# Antibody Fv design against small ribosomal subunit protein bS6

Target, bS6 from Chloroflexota: MREYEVVVIVQPDLDDTAFADVVGRISGWIKDSGGEVSKTDVWGKRQLAYPIRKYNEGQYFLMNVKMAPTFGTELDRNLRFLEPVIRYMLVAK

Starting Fv, numbered sequentially along each chain: VH: QVQLVQSGAEVKKPGSSVKVSCKASGYTFTDGHIHWVRQAPGQGLEWMGEINPESGFVDYNQRFKGRVTITADESTSTAYMELSSLRSEDTAVYYCARTPNLKDDEFDIWGQGTLVTVSS VL: DIVMTQTPLSLSVTPGQPASISCRSSQSLVNSYGRTFLHWYLQKPGQSPQLLIYEASNRFSGVPDRFSGSGSGTDFTLKISRVEAEDVGVYYCMQGFGKQYTFGQGTKLEIK

Modelled complex:
């Protein structure tokens, strides 16, 4: 297991239920892999430093996770395919 | 200007290894994935693998059976592809390419290519 | 692996005439959100591939409007409304939907 910081920016138009689904889905993938989520910080809607996929703002959250590096490729792929996510960052600690 | 610049052509003997570099400039290296694609003489394009340069997560084409290793050095904005146990059929031009963002899967910028010739 | 099949493998076109290239995938390239993971590239003689069309129908920046892409699911088409001499080269479709990225075999376009 290795520690990672997962930063996620979600499109601004999601209601609270859809936003919570995104957070829960990502947490679920990590937990189902045998990893753990030690912290989830919801930062709310913020202006982007530059536009992403025609959006000027997004809903931010951050997770501190422990997961196997071998799961990391699957997480990267799953985040790529989760359309409400407009940007993400996967930073090893 | 956004570009990927690859290391120069190489001539290798069967059984050896080659490591090709791909230096990114004009953009934030961690914004997108780096992919490696090869093209044997007169043949089509074959995807070899990808790396997320921020996390170091890699994914490989299983046809290479662990002979390929892809790495990235964020401090130099450079990706590397190493192919081991070279055979004559590995003679090809090797390209790196990027996606504009991690959410994207189209290759909008390609390196100039690196010819690797494997002969005895 | 998702198999990508291009037809024709080669075509010769009189300048100013249209050209059409087909790409068929062994499974749908559309995700549950309606996004299509199919892209077209042109490799001009002696050059690296360059992006023409992304996500089936979007022209990449700087690509002339005589190029268009269409299709969905498993069947995709690249059209050139009026072929010019600079359009010669090999055209490839690529899918980014599967765990393994795959290309079509390529279609060589020549001028008559």
């Amino acid at each position: 297991m290795r520690e990672y910081e997962v930063v996620v920016i979600v499109q601004p138009d999601l209601d609270d239920t859809a936003f919570a689904d995104v957070v829960g889905r990502i947490s679920g993938w990590i937990k189902d892999s045998g990893g753990e989520v030690s912290k989830t910080d919801v930062w709310g809607k913020r202006q982007l430093a530059y536009p992403i996929r025609k959006y000027n703002e997004g809903q931010y959250f951050l997770m501190n996770v422990k997961m196997a590096p071998t799961f990391g490729t699957e997480l990267d792929r799953n985040l790529r395919f989760l359309e409400p996510v407009i940007r993400y960052m996967l930073v090893a600690k | 200007q956004v570009q990927l610049v690859q290391s120069g052509a190489e001539v290798k003997k069967p059984g050896s290894s080659v490591k090709v570099s791909c230096k990114a400039s004009g953009y934030t290296f961690t914004d997108g994935h780096i992919h490696w694609v090869r093209q044997a003489p007169g043949q089509g394009l074959e995807w070899m693998g990808e790396i997320n340069p921020e996390s170091g997560f890699v994914d490989y084409n299983q046809r290479f059976k662990g002979r390929v290793t892809i790495t990235a050095d964020e401090s130099t904005s450079t990706a590397y592809m190493e192919l081991s146990s070279l055979r004559s059929e590995d003679t090809a031009v090797y390209y790196c390419a990027r996606t504009p963002n991690l959410k994207d899967d189209e290759f909008d910028i390609w390196g100039q290519g690196t010819l690797v010739t494997v002969s005895s | 692996d998702i198999v990508m099949t291009q037809t024709p493998l080669s075509l010769s076109v009189t300048p100013g005439q249209p050209a059409s290239i087909s790409c068929r995938s062994s499974q749908s390239l559309v995700n549950s959100y309606g996004r299509t993971f199919l892209h077209w590239y042109l490799q001009k003689p002696g050059q690296s591939p360059q992006l023409l069309i992304y996500e089936a129908s979007n022209r990449f920046s700087g690509v002339p409007d005589r190029f268009s892409g269409s299709g969905s699911g498993t069947d995709f088409t690249l059209k050139i409304s009026r072929v010019e001499a600079e359009d010669v080269g090999v055209y490839y479709c690529m899918q980014g939907f599967g765990k393994q990225y795959t290309f079509g075999q390529g279609t060589k376009l020549e001028i008559k």

All structures and binding effects described here were computed rather than measured.

## The VH loops and the surface from target Leu79 to Val91

Against the starting design, the first baseline, VH K103P likely lost on predicted binding. VH Lys103 had hydrogen-bonded to the backbone of target Leu79, Arg80, Leu82 and Val85, whereas proline only rested against target Ile86, Arg87 and Tyr88. A lysine amine can donate to several backbone carbonyls at once, and proline probably could not replace that anchor.

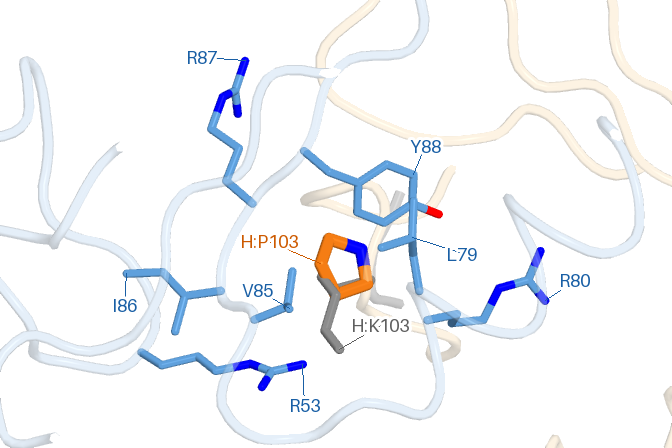
VH K103P, with the old side chain in gray, the new one in orange, and target residues including Leu79, Arg80, Val85 and Tyr88 in blue. Each close-up shows one of several predicted models, with close polar atoms joined by dashes; only those that persist from model to model count as bonds in the text.

With VH E54L, the Fv ended up binding better in the model. VH Glu54 had touched target Met89, Leu90 and Val91 and hydrogen-bonded to the Leu90 backbone. Leucine kept only the Met89 and Val91 contacts, and the salt bridge from VL Arg35 to target Glu83 also disappeared. The nonpolar strand residues plausibly preferred leucine to a carboxylate, which is costly to shield from water. This variant became the baseline.

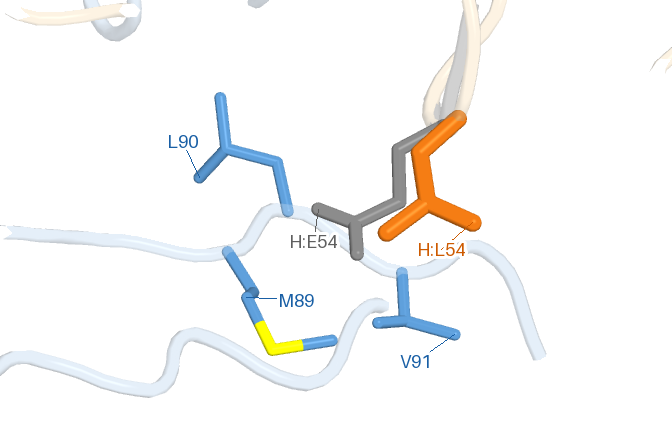
VH E54L beside target Met89, Leu90 and Val91.

VL F37L appeared to leave the modelled Fv worse at binding. Like phenylalanine, leucine touched target Phe81, but VL Phe97 lost its own contact with that ring. The smaller side chain may have loosened an aromatic cluster.

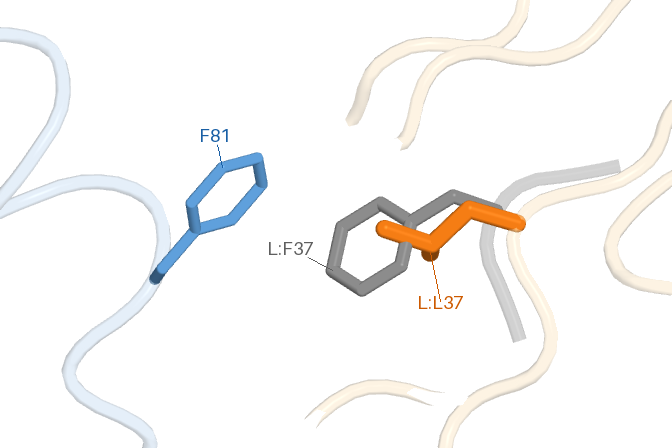
VL F37L beside target Phe81.

Carrying VH L102Q, the predicted complex looked less stable than the baseline. Glutamine lay against target Tyr88 as leucine had and added a backbone hydrogen bond to it, while VH Asp31 lost a hydrogen bond to target Tyr50. A polar amide was perhaps a poorer partner for the Tyr88 ring.

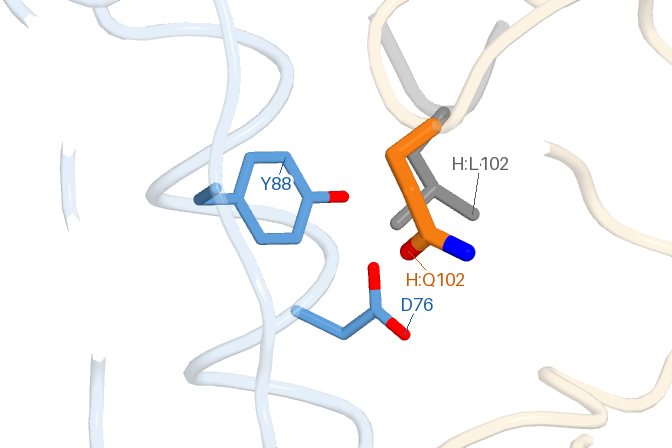
VH L102Q with target Asp76 and Tyr88.

Against the baseline, VH L102G likely lost on computed binding. Glycine made a backbone hydrogen bond to target Tyr88 but had no side chain to cover it. As with glutamine, that bond seemed a poor exchange for leucine's nonpolar surface.

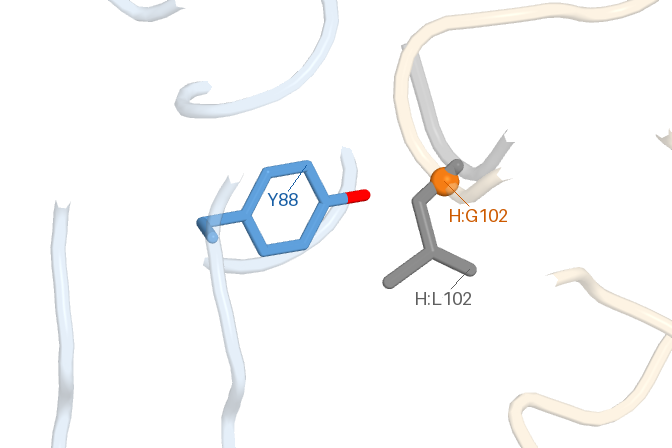
VH L102G beside target Tyr88.

## CDR-H2, CDR-L1 and CDR-H1 around the target helix

With VH D59E, the Fv was predicted to bind about as well as before, so the mutation was not kept. Glutamate turned aspartate's simple contact with target Thr73 into a hydrogen bond, and VH Phe57 gained a contact there too. However, the VH Val58 backbone lost its bond to Thr73, so the changes may have cancelled.

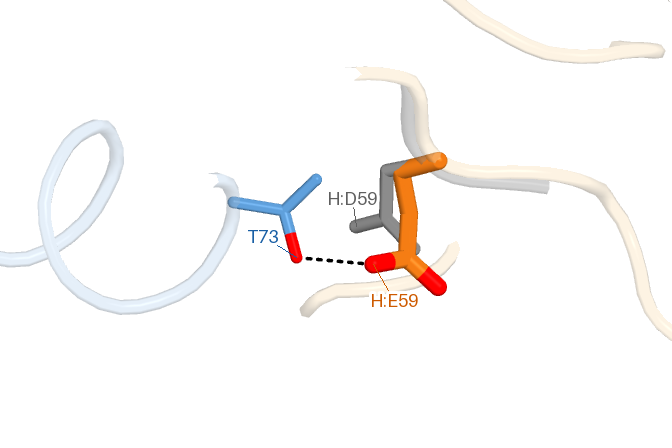
VH D59E beside target Thr73.

In the model, VL R35G left the Fv far worse at binding. In the baseline, VL Arg35 sat near the like-charged target Arg53, and glycine made no lasting contact. VL Phe97 left target Phe81, while VH Phe57 reached target Thr73. These contacts did not explain so large a loss, though glycine may have made CDR-L1 too flexible.

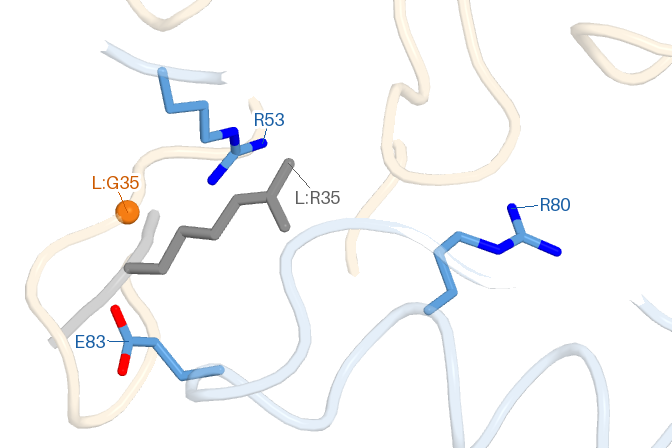
VL R35G with target Arg53, Arg80 and Glu83.

The computed complex carrying VH V58L appeared less stable than the baseline. Both residues hydrogen-bonded to target Thr73 through their backbone. Elsewhere, contacts formed with target Thr73, Glu83 and Ile86, and VH Asp31 lost its bond to target Tyr50. No clear cause emerged from these shifts.

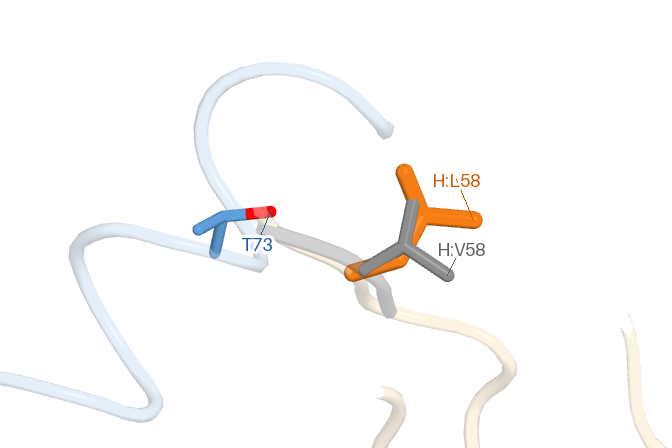
VH V58L beside target Thr73.

VH H33Y lost heavily to the baseline on predicted binding. Histidine had both leaned on and hydrogen-bonded to target Asp76. Tyrosine bonded to target Asp76, Arg80 and Tyr88 and leaned on Arg80 instead. Meanwhile VH Ser55 came away from target Leu90, and VH Phe57 from target Met67 and Pro69. The larger ring probably gained its hydrogen bonds at the cost of unseating CDR-H2.

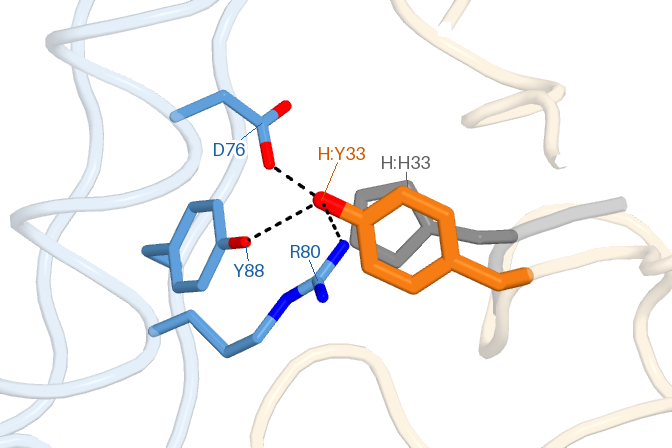
VH H33Y with target Asp76, Arg80 and Tyr88.

## CDR-H3 between target Arg80 and Tyr88

As for VH L102P, the Fv ended up with weaker predicted binding. Proline still touched target Tyr88, and VL Arg35 regained its salt bridge to target Glu83. However, VL Tyr33 lost a hydrogen bond to target Arg25, and VL Phe97 parted from target Phe81. Together, the three replacements suggested that leucine offered both suitable nonpolar bulk and a suitable backbone shape.

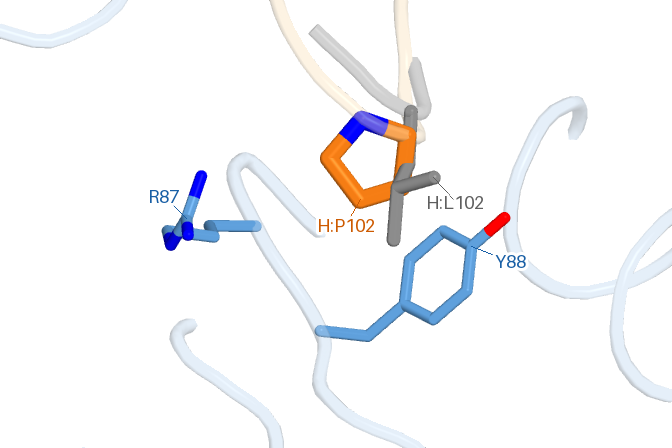
VH L102P with target Arg87 and Tyr88.

In the model, VH D105T appeared to make the Fv better at binding. Aspartate had only grazed target Arg80, whereas threonine settled against target Phe81. VH His33 also gained a hydrogen bond to target Arg80, and VL Arg35 recovered its salt bridge to target Glu83. A neutral side chain with a methyl group presumably suited the Phe81 ring better than a poorly paired charge. This mutation joined VH E54L in the baseline.

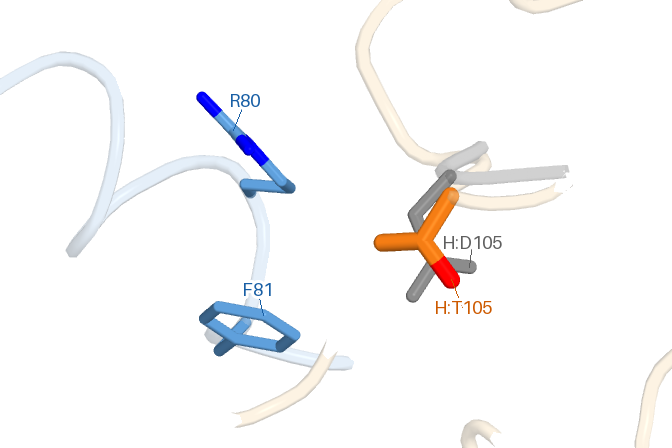
VH D105T with target Arg80 and Phe81.

Carrying VH K103V, the modelled complex appeared far less stable than the new baseline. Valine touched target Val85, Ile86 and Tyr88 but made none of lysine's hydrogen bonds. The salt bridges from VH Asp104 to target Arg53 and from VL Arg35 to target Glu83 also broke. As with proline, nonpolar contact seemed unable to substitute for the amine.

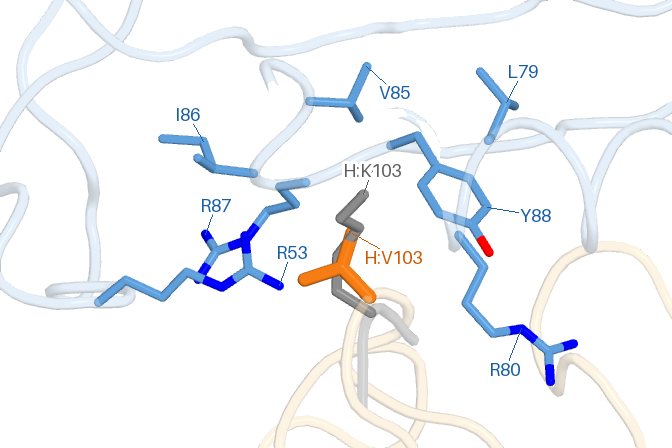
VH K103V with target residues including Arg53, Arg80, Val85, Ile86 and Tyr88.

## CDR-H2 and CDR-H1 at target Tyr4, Arg80 and Arg87

Against the baseline, VH F57Y likely lost by a wide margin on predicted binding. Phenylalanine had nestled among target Tyr4, Met67, Pro69, Gly72 and Leu90. Tyrosine added a hydrogen bond to Tyr4 and touched target Thr73, but gave up Met67. Packing of VH His33 on target Asp76 and of VL Phe97 on target Phe81 also went. The hydroxyl may have displaced the ring from a snug, largely nonpolar pocket.

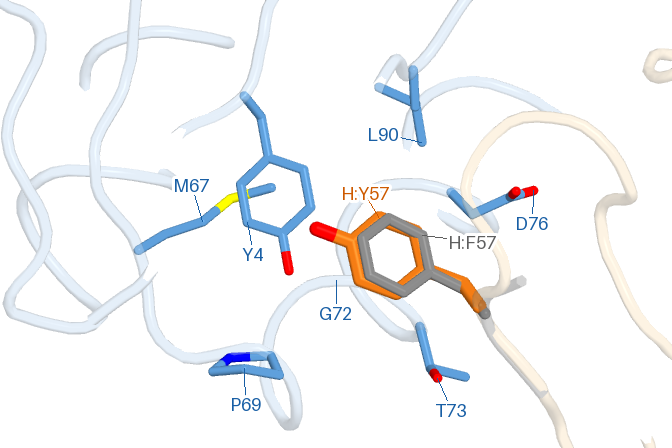
VH F57Y with target residues including Tyr4, Met67, Pro69, Thr73 and Leu90.

With VH E50T, the Fv ended up binding worse in the calculation. Glutamate had formed a salt bridge with target Arg80, while the short, neutral threonine made no persistent contact. VH His33 lost its bond to Arg80, and both VH Thr105 and VL Phe97 left target Phe81. The salt bridge probably helped hold this end of the helix against the Fv.

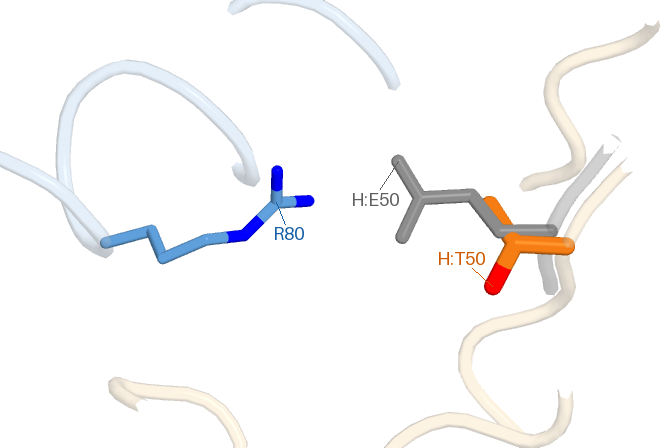
VH E50T beside target Arg80.

VH D31Q appeared to leave the modelled Fv no better or worse at binding, and it was not adopted. Aspartate's salt bridge to target Arg87 vanished, and glutamine found no regular partner. That ion pair apparently contributed little.

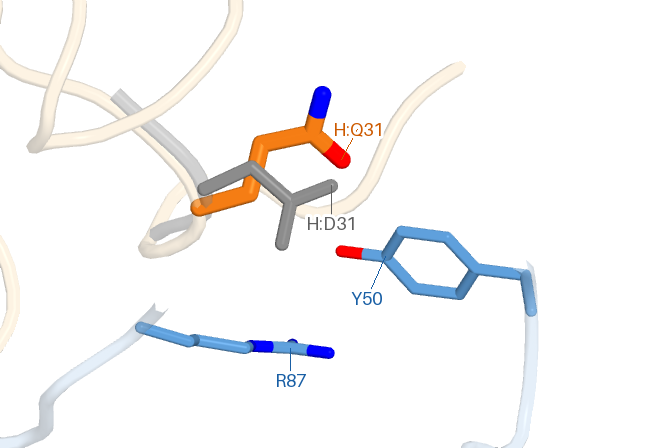
VH D31Q with target Tyr50 and Arg87.

## The whole interface

The best design carried VH E54L/D105T and was predicted to bind far better than the starting Fv, with a confidently modelled interface.

Final Fv: VH: QVQLVQSGAEVKKPGSSVKVSCKASGYTFTDGHIHWVRQAPGQGLEWMGEINPLSGFVDYNQRFKGRVTITADESTSTAYMELSSLRSEDTAVYYCARTPNLKDTEFDIWGQGTLVTVSS VL: DIVMTQTPLSLSVTPGQPASISCRSSQSLVNSYGRTFLHWYLQKPGQSPQLLIYEASNRFSGVPDRFSGSGSGTDFTLKISRVEAEDVGVYYCMQGFGKQYTFGQGTKLEIK

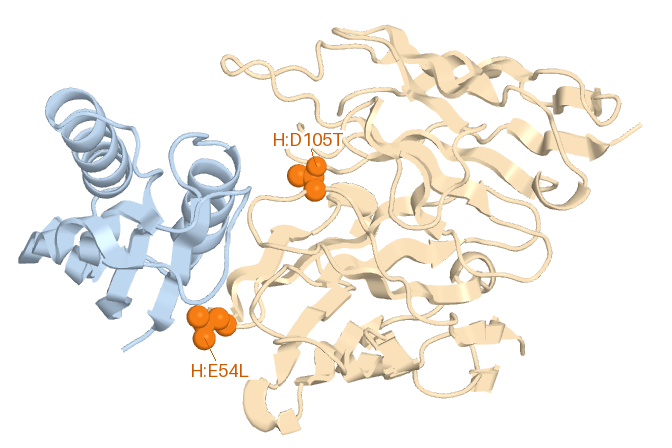
The final complex, with the target in pale blue, the Fv in pale orange, and VH Leu54 and Thr105 as orange spheres.

The predictions favored two polar anchors: lysine at VH 103 for the backbone of target Leu79, Arg80, Leu82 and Val85, and glutamate at VH 50 for target Arg80. Around them they favored close-fitting, uncharged side chains: VH Phe57 in the pocket by target Met67, VH Leu54 on target Met89 and Val91, VH Leu102 on target Tyr88, and VH Thr105 with VL Phe37 on target Phe81. Every variant that separated VL Phe97 from Phe81 fared worse, although that contact was never tested alone.

VH positions 31 and 59 each tolerated the polar replacement tried. The predictions disfavored enlarging VH His33, Phe57 or Val58, putting glycine at VL 35, and putting glycine or proline at VH 102. They did not reward added hydrogen bonds that came at the expense of nonpolar packing.